The target was a secreted protein from Actinomycetes.

Target sequence: MTVFAALGTAVASTAAPALADGDNSIKVTGVGPENVGVDYTCASNAGVVAIKALAGAPDADRPSASGAQSPVTCDGSPQSDVVVLTGAKLAKGQQVQVRVALVTGDDTVVSGYANVYTLG

Starting nanobody, numbered sequentially along the chain: EVQLVESGGGLVQPGGSLRLSCAASNFTFSNYEMGWFRQAPGQEREFVAAIISWEGRADYSDSAEGRFTISRDNAKNTVYLQMNSLKPEDTGVYFCARIEILDFRGRPDVWGQGTQVTVSS

Co-folded model of the target and the binder:
Amino acid sequence: MTVFAALGTAVASTAAPALADGDNSIKVTGVGPENVGVDYTCASNAGVVAIKALAGAPDADRPSASGAQSPVTCDGSPQSDVVVLTGAKLAKGQQVQVRVALVTGDDTVVSGYANVYTLG
Amino acid sequence: EVQLVESGGGLVQPGGSLRLSCAASNFTFSNYEMGWFRQAPGQEREFVAAIISWEGRADYSDSAEGRFTISRDNAKNTVYLQMNSLKPEDTGVYFCARIEILDFRGRPDVWGQGTQVTVSS
Repeated sequence: MTVFAALGTAVASTAAPALADGDNSIKVTGVGPENVGVDYTCASNAGVVAIKALAGAPDADRPSASGAQSPVTCDGSPQSDVVVLTGAKLAKGQQVQVRVALVTGDDTVVSGYANVYTLG
Repeated sequence: EVQLVESGGGLVQPGGSLRLSCAASNFTFSNYEMGWFRQAPGQEREFVAAIISWEGRADYSDSAEGRFTISRDNAKNTVYLQMNSLKPEDTGVYFCARIEILDFRGRPDVWGQGTQVTVSS
């Protein structure tokens, strides 16, 4: 509860950045026909080397499109990126299951996010 | 080695309640979806509930909805299943599971050894 209200200079990294420091997180910010937008944060010592994305029908056993984005920036600060998908194009109006993850070099998931979207 | 250890099972009368616990170790618990599955004698393992660490969302099977509540305590590396209004049909071995995020079916990649729940009529 040390958040300052009138904040041009007021959030000096005392409350929110301490909660974000060392955190590994990822979320989907947008889904296009051939790409997935993400916001992420990763610590420099987490071993994260890539973002992986999978997309396909919500009830499918396997993705119809997938991609990976490297390099990533892991310095604890908020980042945005786009993962290009290869495979079947996702259609406008289609519902898609999307799964994204921050992964290490041996594909160990450090943080992940999944949801269902309707492409607009 | 990743481990999941369930506890809290037992014998209970119909209409009763039990709270299952699953202690997780040797992985970053807060980064994984966790779930509960059960297996009745002679049946396949079936989904009961799952909870997503990064959204706090919980999903339930039709049979569990309204009676069971999954929750997690990331500080204690523990996932819980509160089971209320128990029926003889809920009898079985209950398994805690870690869910692989990069599997479109949401299949478990680690299982606990299970805890027996028996609801006697």

All structures and binding outcomes were computed rather than measured, and may be mistaken.

## Design 1: F104->L

The F104->L variant, altered in the binder's CDR3, was predicted to bind more weakly than its parent, the starting nanobody. Leucine kept the position hydrophobic but removed the aromatic ring. Neither molecule could be placed reliably on the target, so contacts could not explain the loss.

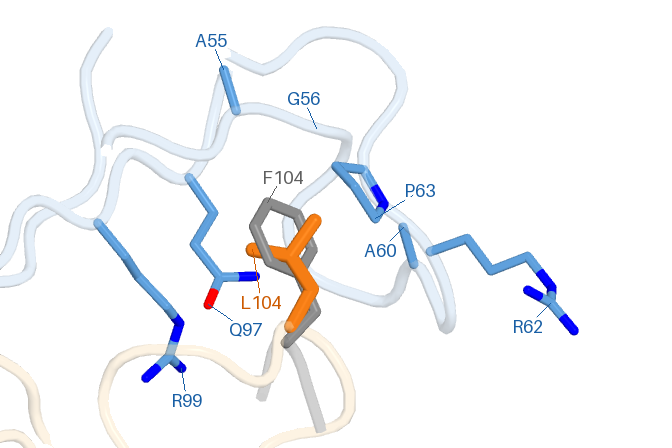
F104->L near target A60, P63 and R99, with the old side chain gray, the new one orange and target residues blue. In every panel, a dashed line is a polar contact in that particular model; the text goes by what most predictions agree on, which may be fewer bonds.

## Design 2: L102->V

Against the target, L102->V was predicted to perform worse than the parent. Valine shortened this CDR3 side chain and may have reduced its reach, but the binding geometry was again uncertain. The starting sequence remained the parent.

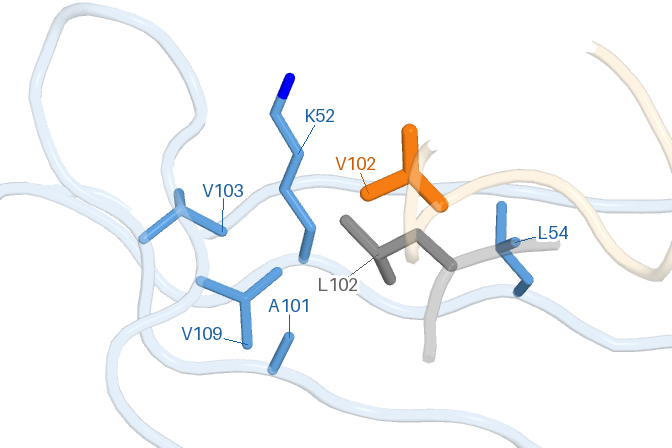
L102->V near target K52, L54, A101 and V109.

## Design 3: G106->Y

In the modelled complex, G106->Y was an affinity-neutral substitution and was not retained. The tyrosine added a large ring to CDR3 but found no lasting partner on the target.

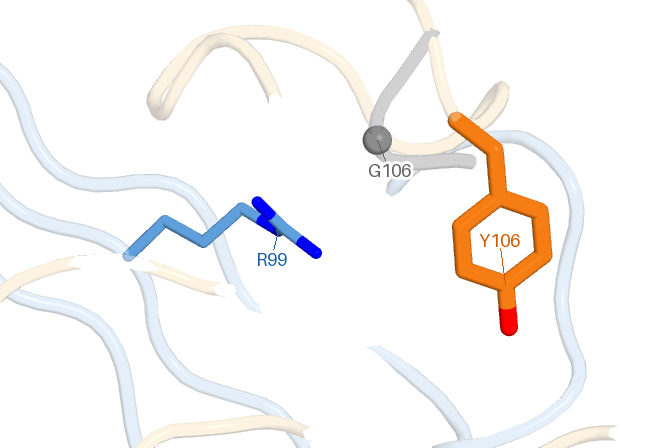
G106->Y near target R99.

## Design 4: G106->Q

Compared with the parent, the G106->Q variant was predicted to bind more tightly, and it became the new parent. The glycine version had no reliable placement, and the glutamine only grazed target R99. A flexible polar side chain may have suited the neighbourhood of that arginine better than glycine or tyrosine, although so marginal a contact hardly explained the gain.

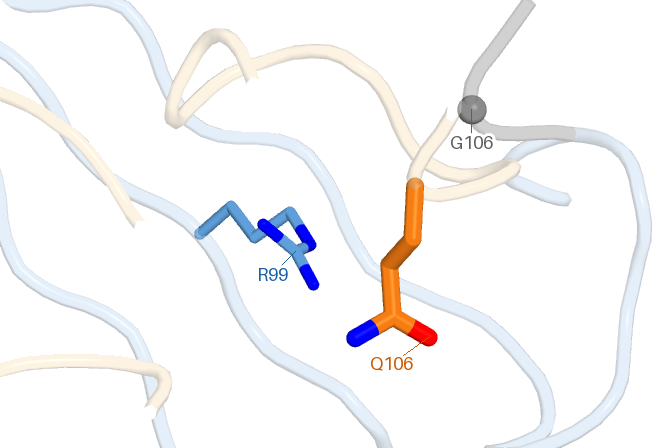
G106->Q near target R99.

## Design 5: W54->N

The CDR2 variant W54->N was predicted to outperform the parent and was carried forward. Neither side chain touched the target consistently, but the binder shifted. Its I52, R57 and Q106 came to rest against target Y113, N115 and R99, respectively. In exchange, binder N31 lost a hydrogen bond to the target V110 backbone, and binder I101 and L102 left target Y113 and R99. The benefit of replacing the bulky indole therefore appeared indirect.

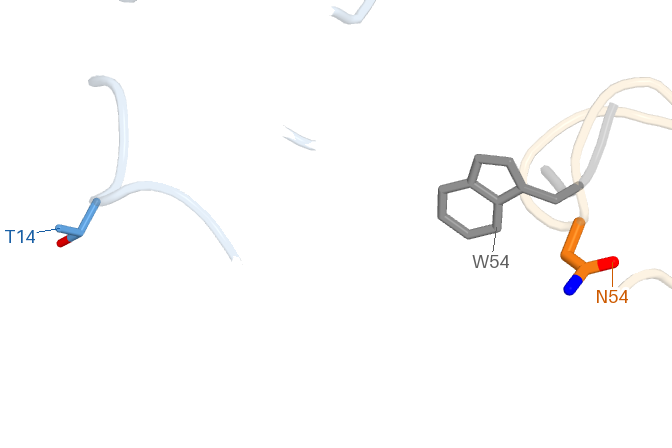
W54->N near target T14.

## Design 6: R57->Y

The substitution R57->Y left computed affinity about the same, and the parent was kept. This CDR2 position traded contact with target N115 for target V116. Elsewhere, binder N31 moved its hydrogen bond from the backbone of target V109 to that of V110, and binder L102 replaced Q106 against target R99. Binder R105 lost its salt bridge to target D61 and approached the like-charged R62. The gains and losses plausibly cancelled.

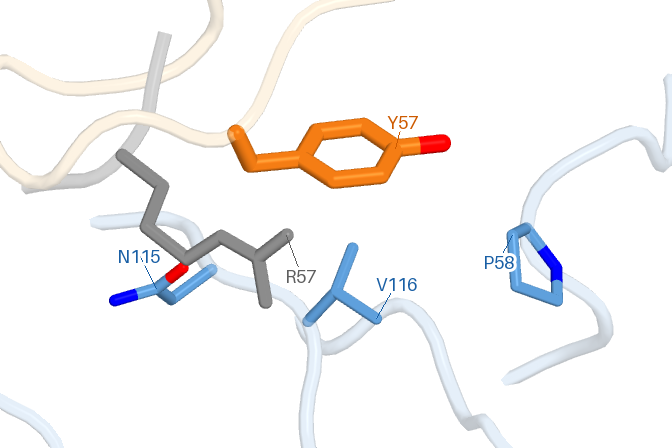
R57->Y near target P58, N115 and V116.

## Design 7: G56->A

The G56->A variant and the parent were predicted to bind about equally, so glycine stayed. This CDR2 residue had only brushed target Y113, and alanine made no persistent contact. The binder shifted and its N31 stopped packing against target V110, apparently at little cost.

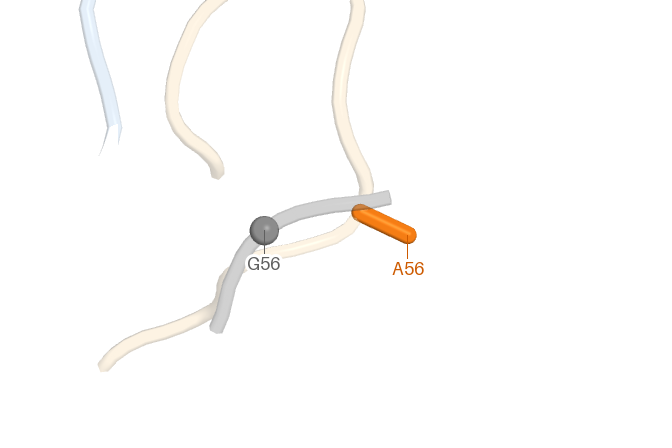
G56->A, with the old binder superimposed on the new pose and no target residue close enough to draw.

## Design 8: F104->S

Against the target, F104->S was predicted to perform far worse than the parent. The phenylalanine had nestled among target L54, A55, G56, A60, R62, P63, Q97 and R99, where strand and loop residues met. With serine, the binder could no longer be placed with confidence. The ring probably served as an anchor that a small polar side chain could not replace.

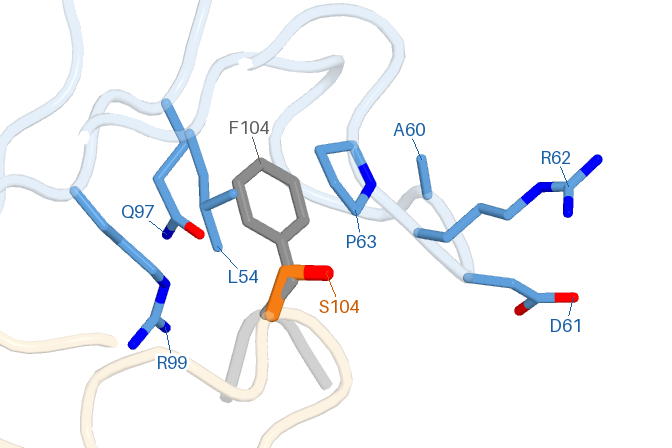
F104->S near target L54, P63, Q97 and R99.

## Design 9: N31->D

In the modelled complex, N31->D in CDR1 reduced affinity and was discarded. Asparagine had lain against target V109 and V110 and hydrogen-bonded to the V109 backbone, whereas aspartate only skimmed target S111 and G112. The binder moved, bringing its I101 onto target Y113 but parting its I52, R105 and Q106 from target Y113, D61 and R99, respectively. Aspartate adds a charge and lacks the amide's hydrogen-bond donor, which may have made it a poor partner for backbone carbonyls.

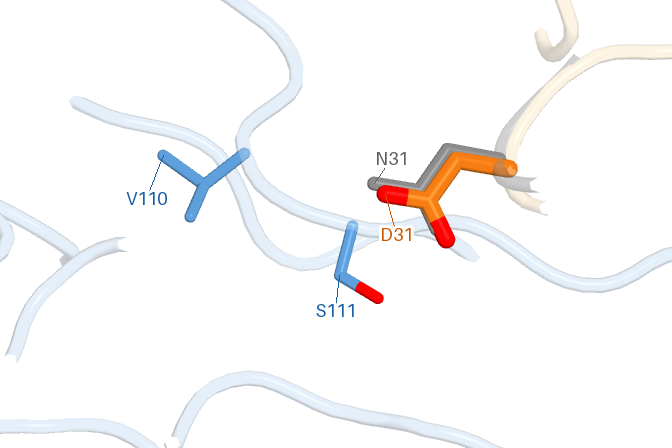
N31->D near target V110 and S111, with the old binder superimposed on the new pose.

## Design 10: I52->F

Relative to the parent, the I52->F variant was predicted to bind far more tightly, and it took over as parent. Isoleucine at this CDR2 position had touched target Y113 and A114. Phenylalanine spread across target Q97, R99, A114, N115 and V116, suggesting that a broad, flat ring covered these strands better than a branched side chain.

The binder also settled differently. Its framework residue V2 gained packing and a backbone hydrogen bond with target A18. Binder N31 left target V109 and V110 to bond with the target I26 backbone, and binder R57 came away from target N115.

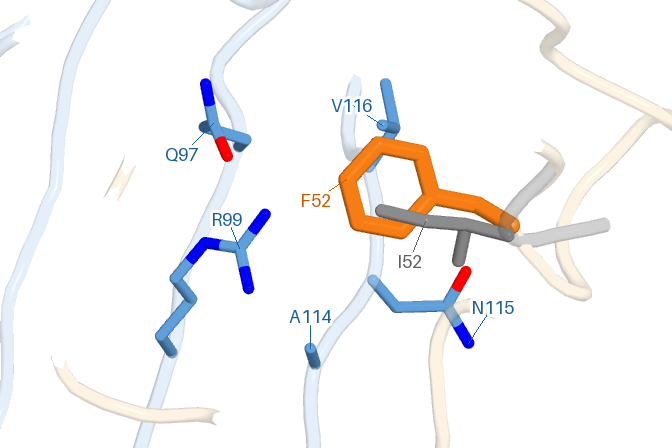
I52->F near target Q97, R99, A114 and V116, with the old binder superimposed on the new pose.

## Design 11: E33->Y

The CDR1 variant E33->Y was predicted to fare much worse than the new parent. Glutamate had formed a salt bridge with target R99. Tyrosine lay against target R99 and A114 and hydrogen-bonded to the A114 backbone, but the binder shifted, separating its V2 from target A18 and its F52 from target Q97. The added packing apparently could not make up for the lost charge pair.

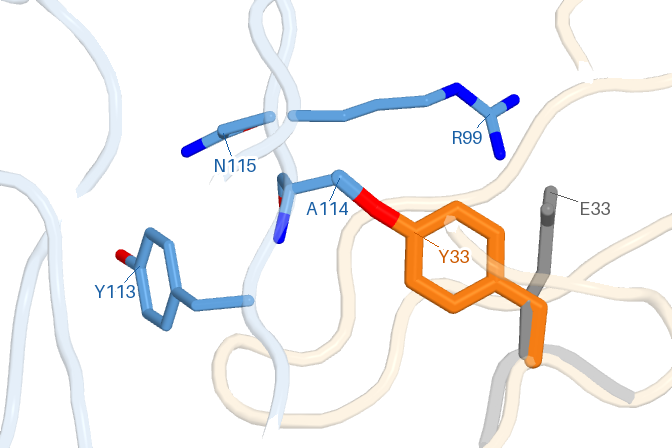
E33->Y near target R99 and A114, with the old binder superimposed on the new pose.

## Design 12: Y32->N

For the binder in complex with the target, Y32->N sharply reduced predicted affinity. The CDR1 tyrosine had rested on target G112 and hydrogen-bonded to its backbone, while asparagine held no stable contact. Binder S53 gained contacts with target Y113 and A114, but binder V2 and N31 lost their bonds to target A18 and I26. Asparagine was probably too short to cover the backbone exposed at the target glycine.

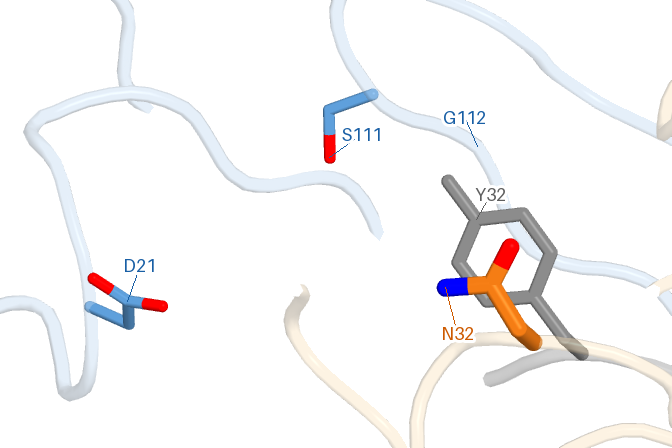
Y32->N near target D21, S111 and G112.

## Design 13: F104->T

The F104->T variant was expected to bind more weakly than the parent. Of the ring's extensive packing, threonine kept only the contact with target Q97, although it added hydrogen bonds to the backbone of target D61 and R62. Binder N54 also gained packing with target V116, and binder E55 a hydrogen bond to target T118. These additions may have partly offset the missing ring.

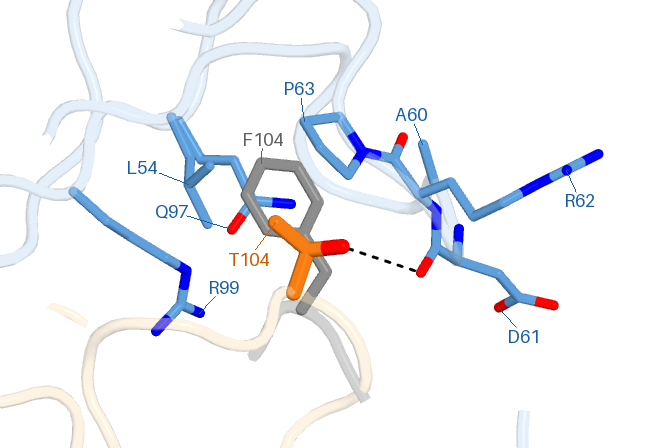
F104->T near target D61, R62 and Q97.

## Design 14: F52->S

Against the target, F52->S fell far below the parent in predicted performance. Serine made only glancing contact with target V116, giving up the surface the ring had covered. Binder V2 lost its hold on target A18, and the backbone of binder S53 lost its hydrogen bond to target N115. Together with the isoleucine comparison, this suggested that position 52 benefited from a broad nonpolar face.

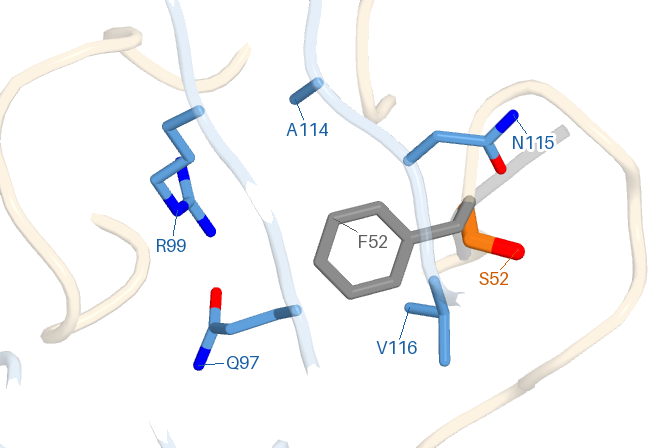
F52->S near target Q97, R99, N115 and V116.

## Design 15: F104->Y

In the modelled complex, F104->Y was a strongly affinity-reducing substitution. Tyrosine preserved much of the packing and hydrogen-bonded to the backbone of target G56 and A57, but lost contact with target D61 and R99. As the binder shifted, its V2 and N31 released target A18 and I26, while its N31 and I101 engaged target V110 and V109. Accommodating the extra hydroxyl may thus have displaced the wider interface.

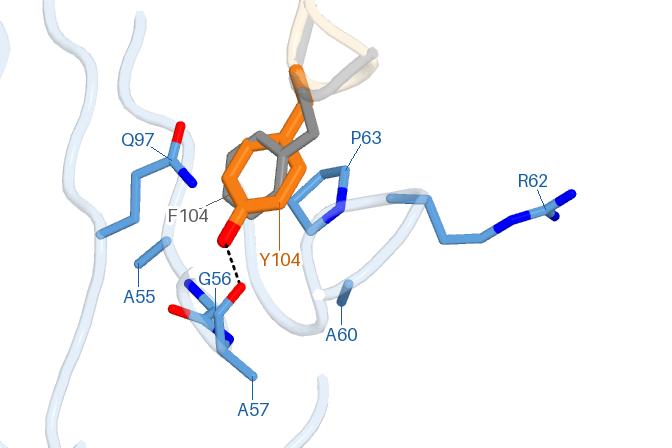
F104->Y near target G56, A57, P63 and Q97.

## Design 16: Y32->L

Set beside the parent, the Y32->L variant was predicted to bind far more weakly. Leucine kept neither the packing nor the hydrogen bond at target G112. The binder moved, placing its I101 against target V109 while its V2 and N31 again lost target A18 and I26. Since polar asparagine and nonpolar leucine both fell short, the site seemed to favor tyrosine's combination of reach, ring and hydroxyl.

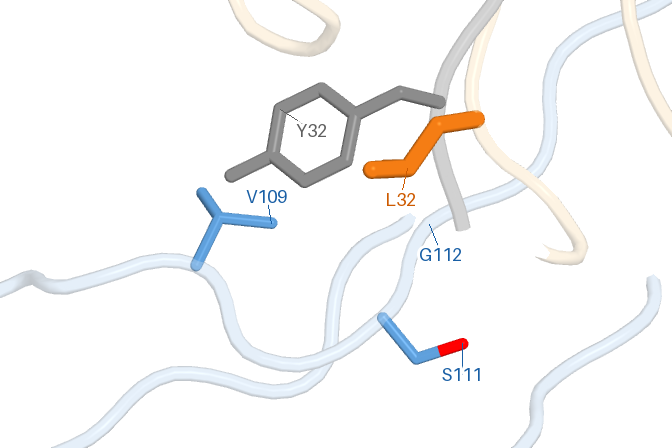
Y32->L near target V109, S111 and G112, with the old binder superimposed on the new pose.

## Preferences of the target

Design 10, carrying G106->Q, W54->N and I52->F, ranked best overall. It was predicted to bind far better than the starting nanobody, with a confidently modelled interface.

Final sequence: EVQLVESGGGLVQPGGSLRLSCAASNFTFSNYEMGWFRQAPGQEREFVAAIFSNEGRADYSDSAEGRFTISRDNAKNTVYLQMNSLKPEDTGVYFCARIEILDFRQRPDVWGQGTQVTVSS

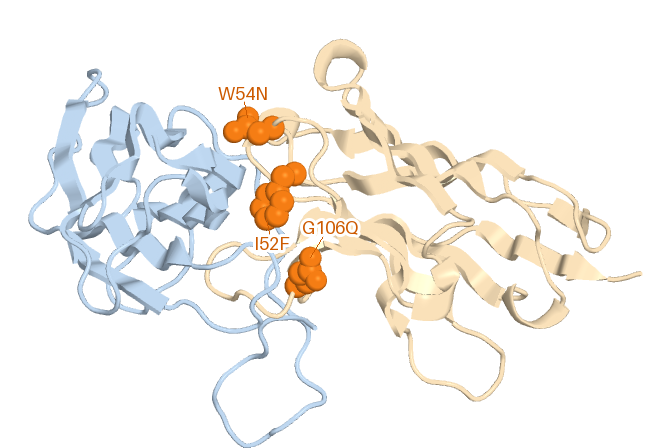
The final complex, with the target pale blue, the binder pale orange and the side chains from I52->F, W54->N and G106->Q as orange spheres.

The predictions favored phenylalanine at two binder positions: F104 between the target's strands and its A60–P63 loop, and F52 across the strand surface around target Q97 and A114. Both rings touched target R99, which also paired with the acidic binder residue E33. In CDR1, an amide at 31 and tyrosine at 32 were preferred, probably because they bonded to the target backbone around G112.

Asparagine at binder position 54, which ultimately hydrogen-bonded to target N115 and V116, was also favored, as was glutamine at 106, for less evident reasons. Binder I101 and L102 supplied further nonpolar packing, whereas positions 56 and 57 each tolerated the one alternative tried.

The predictions disfavored shrinking binder residues 32, 52, 102 or 104, placing aspartate at 31, exchanging the acid at 33 for tyrosine, or adding a hydroxyl to F104. New hydrogen bonds did not rescue predicted binding when they came at the expense of aromatic packing or the salt bridge to target R99.